# Side-chain swaps in a nanobody against a SpoIIAA-like protein

The target, a SpoIIAA-like protein from Alphaproteobacteria: MTFTVTHDPANFAACLTHVGPVDAEEILASRQELREVAVSRSVRGVLINISDATITAEPVQIIDNVQGLVDELAPGTKLAFVSKAADQETVSMIVATVAHSSGRKVGQFHELEKALGWIRLDWDAAVAAGFVPIAN

The starting binder, a nanobody of 119 residues: EVQLQESGGGLVQAGGSLRLSCAASGRTFSIYLMGWFRQAPGKEREFVAEINWDEGNTYYADSVKGRFTISRDNAKNTVYLQMNSLKPEDTAVYYCAAGVDYDAPTVYWGQGTQVTVSS

This is the structural model for those sequences.
């Protein structure tokens, strides 16, 4: 057992945290639990924290799993990865692939709180609040 | 508090290029997200591009993918928007935006810079 799924209502997030070795079967099981939380709680974003994990699955398996997860989420739901710098190249490939294929906002972060802030941020609400300078 | 100042707008012929800059000042260490928006006369402000400040991941509106590139220079606290293959429908006031204070997110906006693309 190496994962935990939680709901973070203050940040409008469903959060999955992996610790230690992670194979393809754990990725699939965690996706099912993460989807259940994300759909039932109407979140703005889904966060996958692998900072303390060692991913043993092949990159293609990870991409397939993430694409399957994204297909199950409401339109406009953001996806954030929190990872250590050593994994940056692999995670950047996953992020780019999923963002391209899905059209979703997919972000990569090295600090949990920055990822949560990004999920909370609502550009549409900021535009509606009327902080538009008058240019003349 | 964060202040944003856009520059680099102007008049350009269709097919041309411009590079917009947005310099941030003040408490810039709290910035985690920068973005560009645009507003044409009589239209609502629309999203163009965003960049995660520390990690550099980018996201673009479909209408500008492949033509516009957002980038950053953290040492200068500046974000750029390189706009290539410009079309008349890209004509708008372009606004820089910053997401700050991830504990209690706040958005700051620049004053805007006019981009006009003639056919």
């Amino acid at each position: 057992m190496t994962f935990t799924v939680t709901h973070d209502p203050a940040n409008f997030a469903a959060c999955l945290t992996h610790v230690g070795p992670v194979d393809a079967e754990e990725i699939l099981a965690s996706r099912q639990e993460l989807r259940e939380v994300a759909v039932s709680r109407s979140v703005r974003g889904v966060l996958i924290n692998i900072s303390d994990a060692t991913i043993t699955a092949e990159p293609v398996q990870i991409i397939d799993n993430v694409q399957g997860l994204v297909d199950e989420l409401a339109p406009g739901t953001k996806l954030a990865f929190v990872s250590k710098a050593a994994d940056q190249e692999t995670v950047s490939m996953i992020v780019a692939t999923v963002a391209h294929s899905s059209g979703r906002k997919v972000g990569q972060f090295h600090e949990l709180e920055k990822a949560l802030g990004w999920i909370r941020l609502d550009w549409d609400a900021a535009v509606a609040a009327g902080f538009v300078p008058i240019a003349n | 508090e964060v202040q944003l100042q856009e520059s680099g707008g102007g008049l350009v012929q269709a097919g041309g290029s411009l590079r917009l800059s947005c310099a941030a000042s003040g408490r810039t260490f709290s910035i985690y997200l920068m973005g560009w928006f645009r507003q044409a006369p009589g239209k609502e402000r629309e999203f163009v591009a965003e960049i995660n400040w520390d990690e550099g991941n980018t996201y673009y509106a479909d209408s500008v993918k492949g033509r516009f590139t957002i980038s950053r220079d953290n040492a200068k606290n500046t974000v750029y928007l390189q706009m290539n293959s410009l079309k008349p429908e890209d004509t708008a006031v372009y606004y820089c935006a910053a997401g700050v204070d991830y504990d209690a997110p706040t958005v700051y906006w620049g004053q805007g810079t006019q981009v006009t693309v003639s056919s």

Residues are numbered sequentially along each chain, not by an antibody scheme. The target site combines a hydrophobic patch (Trp118, Leu121, Trp123, Val127), a strand running from Val106 to Phe109, and the positive side chains of Lys105, Lys114 and Arg120.

All structures and binding effects here are computed predictions, not measurements. Each trial makes one swap in the template, meaning the best design so far.

## E50K

Relative to the template, would E50K be expected to raise or lower binding? Lower it, most likely. Glu50, in the binder's CDR2 loop, forms a salt bridge with target Lys105 and hydrogen bonds with Trp118 and Trp123. The variant has no reliable pose, but lysine cannot accept those bonds and probably repels Lys105.

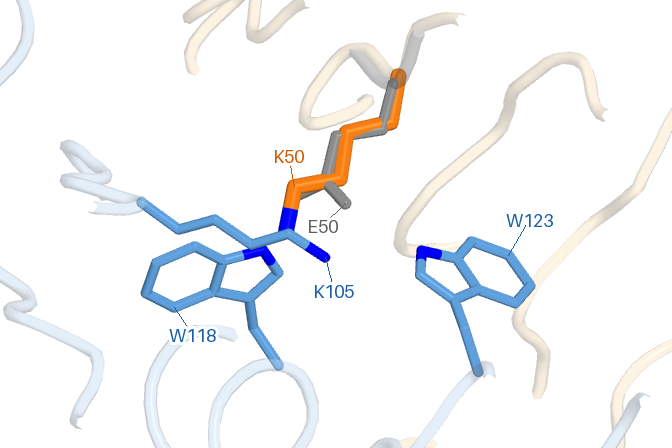
E50K laid onto the template's pose, with the old side chain gray, the new one orange, and target Lys105, Trp118 and Trp123 blue. Only one of the repeated predictions is pictured each time, with dashes for its possible hydrogen bonds; the text counts only contacts that most of the models share.

## Y59L

Does Y59L reduce predicted binding? Yes, it does. Tyr59 in CDR2 lies against target Gly103, Arg104 and Lys105 and hydrogen-bonds to the Gly103 backbone. Leucine's placement is uncertain, though losing both the flat ring and the hydroxyl could explain the drop.

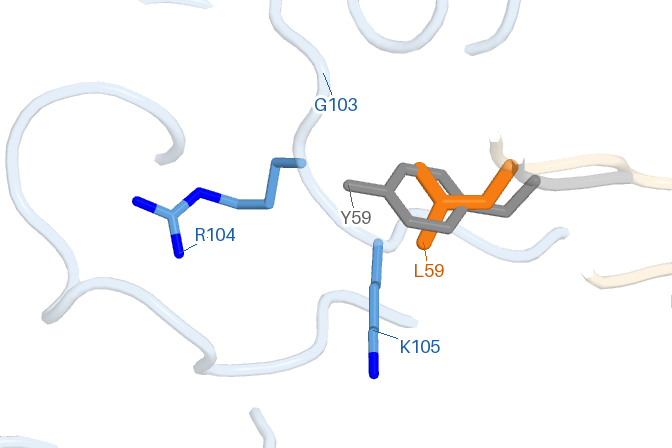
Y59L beside target Gly103, Arg104 and Lys105.

## E50Y

What is the expected outcome of E50Y? Probably diminished binding. Tyrosine can still form hydrogen bonds, but it lacks the charge that pairs Glu50 with target Lys105. That explanation is an inference, since the modelled complex is unsettled.

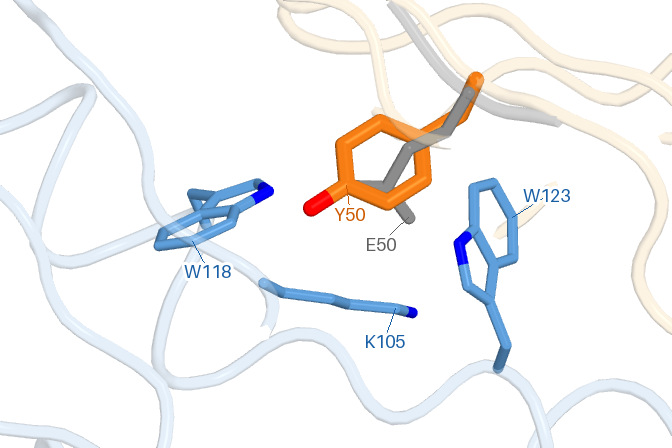
E50Y laid onto the template's pose, with target Lys105, Trp118 and Trp123.

## E50F

Judge the E50F variant: does predicted binding drop? Yes, it drops. Phenylalanine might seem a natural partner for the target's tryptophans, yet it offers none of Glu50's polar interactions, and no dependable pose emerges.

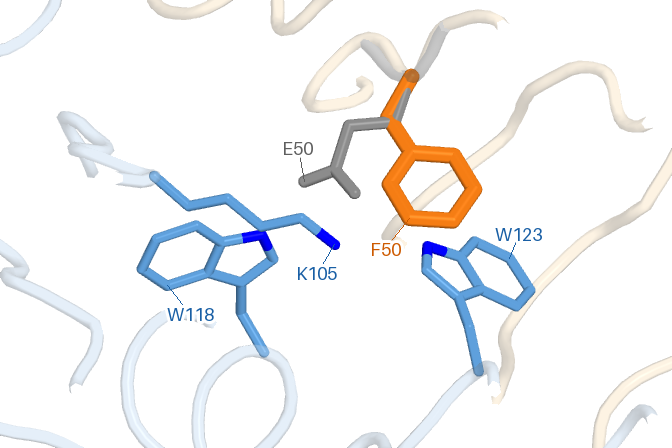
E50F overlaid on the template's pose near target Lys105, Trp118 and Trp123.

## P105Y

Would P105Y be expected to raise or lower binding? Neither; it likely leaves binding about the same. The binder's Pro105, in CDR3, rests on target Arg120. Proline seems dispensable here, although where the tyrosine goes is unclear. The swap is not kept.

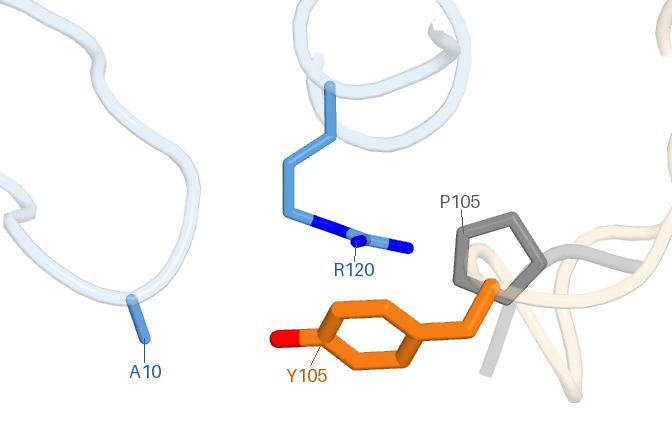
P105Y with target Ala10 and Arg120.

## N57G

Does N57G reduce modelled binding? No, binding roughly holds. Asn57 in CDR2 touches target Gln108 and hydrogen-bonds to its backbone, whereas glycine makes no lasting contact. The binder also loses Phe47's contact with target Trp123 and Glu50's bond to Trp118.

Meanwhile, binder Asp101 gains a contact with target Gly117 and a salt bridge with Arg120, which may offset the losses. The template keeps Asn57.

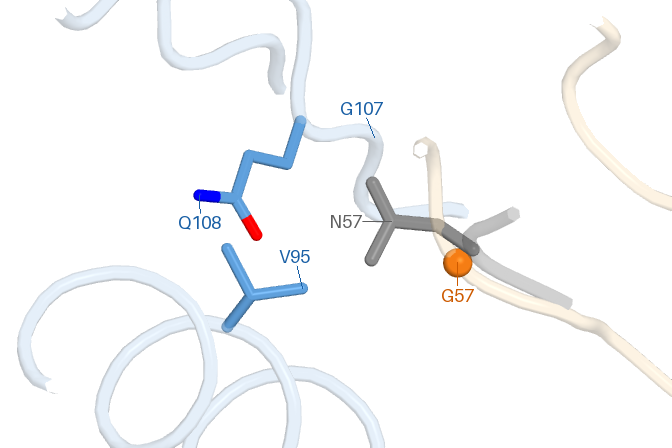
N57G with target Val95, Gly107 and Gln108.

## N57K

What is N57K expected to do? Probably weaken binding. Because glycine is tolerated, losing asparagine's bond to target Gln108 is unlikely to be the whole cause. A long, positive side chain may suit this lysine-bearing surface poorly, but the pose is too uncertain to tell.

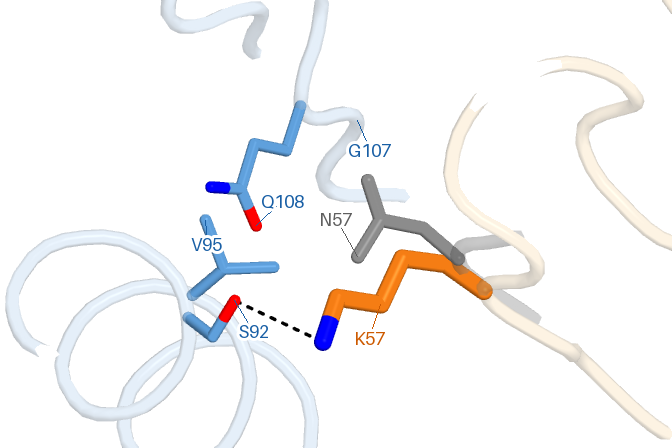
N57K with target Ser92, Val95, Gly107 and Gln108.

## Y59G

Consider Y59G: does computed binding fall? Yes, it falls. Glycine removes the side chain that covers target Gly103 to Lys105, and the variant cannot be placed with confidence. Together with Y59L, this suggests that the target loop favors tyrosine's ring, its hydroxyl or both.

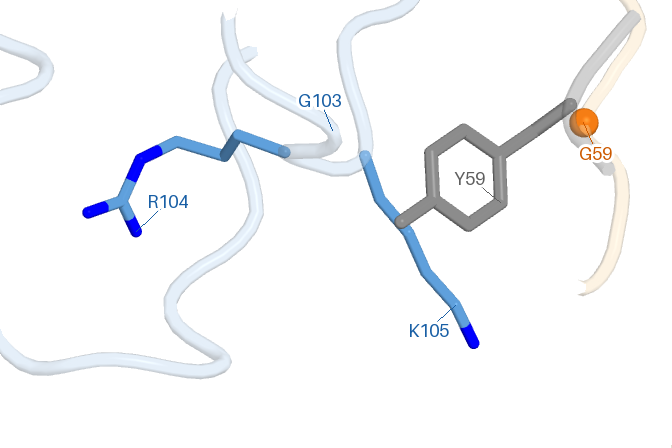
Y59G beside target Gly103, Arg104 and Lys105.

## E50W

Should E50W be expected to raise or lower binding? Lower it, most likely. Bulky, neutral tryptophan gives up the salt bridge to target Lys105 and yields no clear pose. Every replacement tried here is larger than glutamate and lacks its negative charge, so either size or charge could be responsible.

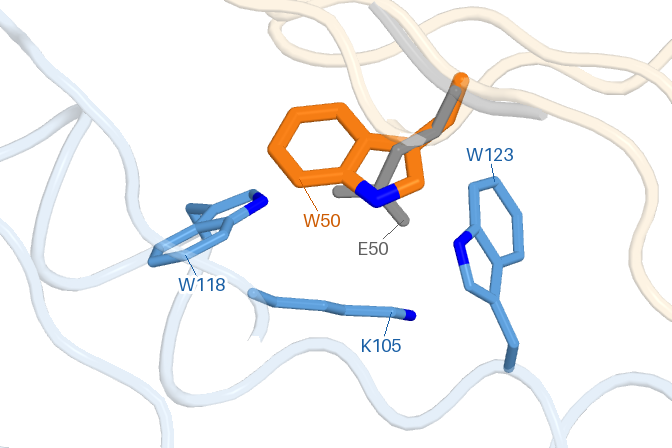
E50W laid onto the template's pose, with target Lys105, Trp118 and Trp123.

## A97Y

Does A97Y reduce predicted binding? Yes, it reduces it. Ala97, at the base of CDR3, sets its methyl group against target Trp123. A tyrosine ring may not fit that space, though the variant's geometry is unresolved.

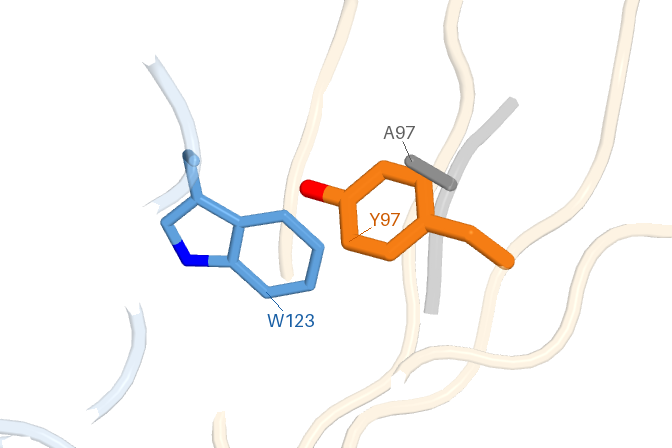
A97Y next to target Trp123.

## M34F

What is the expected outcome of M34F? Probably improved binding. Met34 in CDR1 has no stable target contact, and phenylalanine only grazes target Trp123. Elsewhere, binder Asn57 gains a contact with target Gly107. These small changes do not clearly explain the gain, which may come from packing within the nanobody. M34F joins the template.

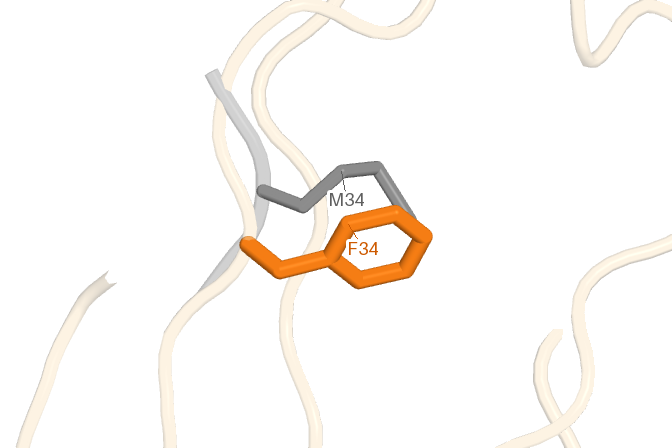
M34F, with no target residue close enough to be drawn.

## V107P

Judge V107P against the new template: does predicted binding drop? Yes, it drops. The binder's Val107, in CDR3, lies against target Trp123 and Ala126. Proline restricts the backbone and removes its amide hydrogen, which may distort this stretch; no trustworthy pose is available to check.

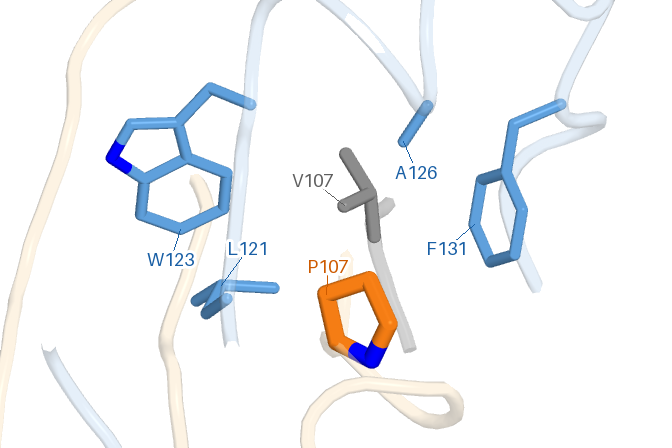
V107P with target Leu121, Trp123, Ala126 and Phe131.

## E55D

Would E55D be expected to strengthen or weaken binding? Weaken it, most likely. Glu55 in CDR2 leans on target Phe109. Aspartate keeps the charge but is one methylene shorter, so reach may be what matters, although its own contacts remain uncertain.

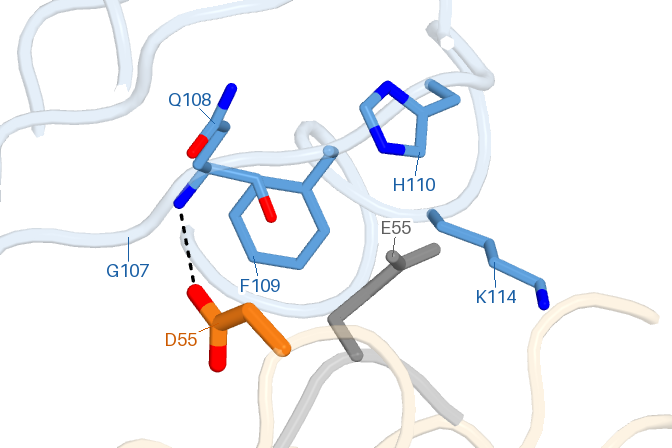
E55D with target Gly107, Gln108, Phe109, His110 and Lys114.

## I31T

Does I31T reduce computed binding? No, it increases it. Neither isoleucine nor the smaller, more polar threonine holds a target contact from this CDR1 position. Binder Asp54 and Trp109 even lose their packing against target Lys114 and Pro133, respectively, so the contacts do not explain the improvement. I31T is carried forward alongside M34F.

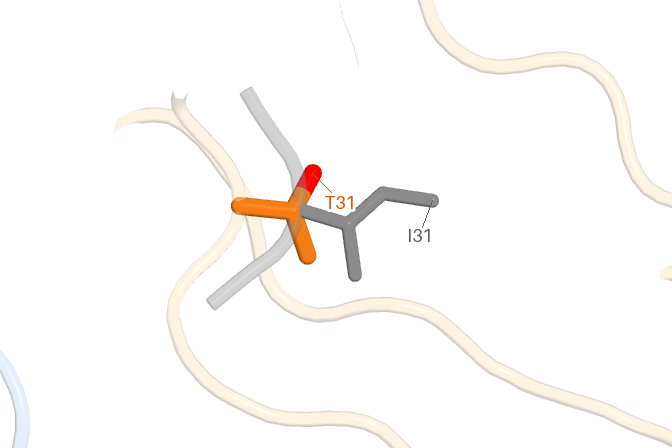
I31T, with no target residue near enough to be shown.

## G99L

What is the expected outcome of G99L? Probably much stronger binding. Gly99 in CDR3 only brushes target Leu121 and Trp123, while leucine presses against both and against Asp122. It plausibly fills an empty space over the hydrophobic patch.

The pose also shifts, which may contribute. Binder Asp101 gains a salt bridge with target Arg120 as binder Tyr102 loses its backbone hydrogen bond to that residue. Binder Asn52 moves from target Phe109 to Trp118, and binder Thr106 replaces Trp109 against target Phe131. G99L enters the template.

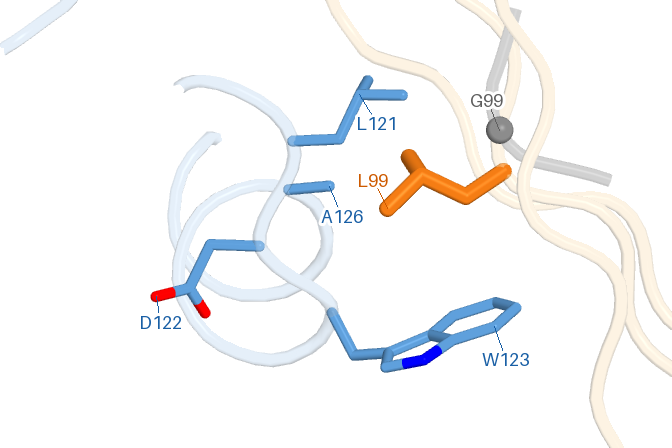
G99L with target Leu121, Asp122, Trp123 and Ala126.

## D101S

Take D101S: does predicted binding drop? Yes, sharply. Asp101 in CDR3 pairs with target Arg120, whereas neutral serine merely skims target Leu121. Binder Thr106 also loses its contact with target Phe131. The missing salt bridge is the likeliest cause, and Asp101 stays.

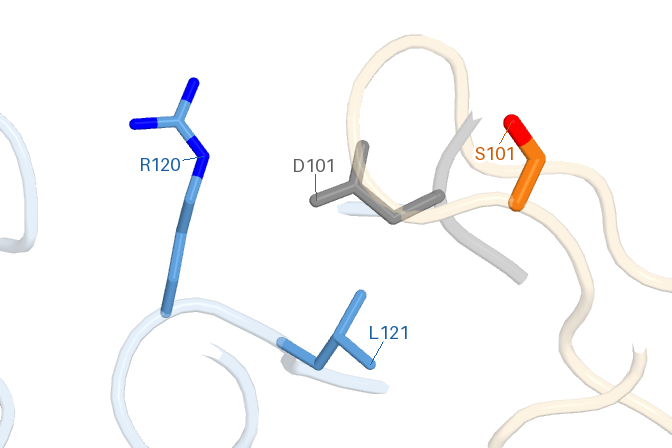
D101S with target Arg120 and Leu121.

## L33I

Relative to the template, would L33I be expected to raise or lower binding? Lower it, most likely by a wide margin. Leu33 in CDR1 sits against target Leu121 and Trp123; isoleucine, which branches nearer the backbone, meets Trp118 instead.

The pose shifts, removing binder Glu50's packing against target Lys105, Asn52's against Trp118, and Tyr59's bond to Gly103. New contacts with target Gln108, Lys114 and Val127 apparently do not compensate. Side-chain shape seems to matter here even when size is unchanged.

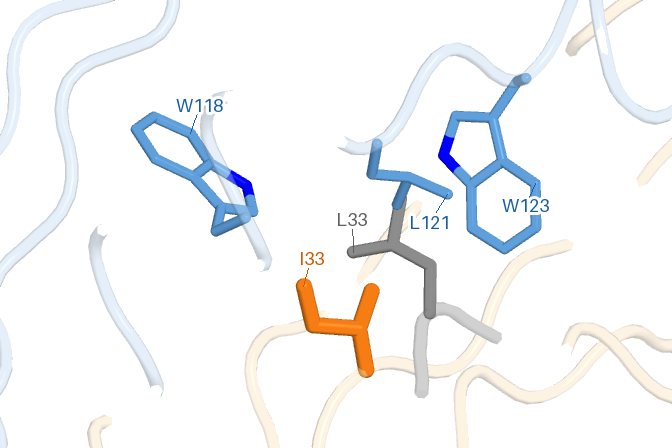
L33I with target Trp118, Leu121 and Trp123.

## The resulting design

The best design carries I31T, M34F and G99L. It is predicted to bind far better than the starting nanobody, and its interface is modelled with confidence.

Its sequence: EVQLQESGGGLVQAGGSLRLSCAASGRTFSTYLFGWFRQAPGKEREFVAEINWDEGNTYYADSVKGRFTISRDNAKNTVYLQMNSLKPEDTAVYYCAALVDYDAPTVYWGQGTQVTVSS

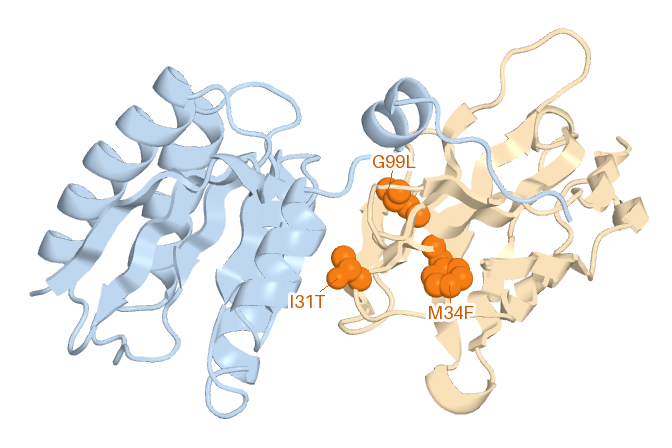
The whole complex, with the target pale blue, the binder pale orange, and the side chains changed by I31T, M34F and G99L as orange spheres.

## What does this target want from a binder?

The predictions favor a closely fitted hydrophobic surface around target Trp123 and Leu121. The binder's Leu33 and Leu99 touch both, while Phe37, Phe47, Val107 and the small Ala97 gather around Trp123.

They also favor acidic side chains facing the target's positive ones: binder Glu50 with Lys105, and Asp101 with Arg120. Binder Asp54 pairs similarly with Lys114, though no swap tests it. Elsewhere on the binder, tyrosine is preferred at 59 and glutamate over aspartate at 55, while Thr31 and Phe34 help with little or no direct contact.

In the binder, the predictions argue against lysine at 50 or 57, aromatic bulk at 50 or 97, isoleucine at 33, proline at 107, and giving up Tyr59's side chain or Asp101's charge.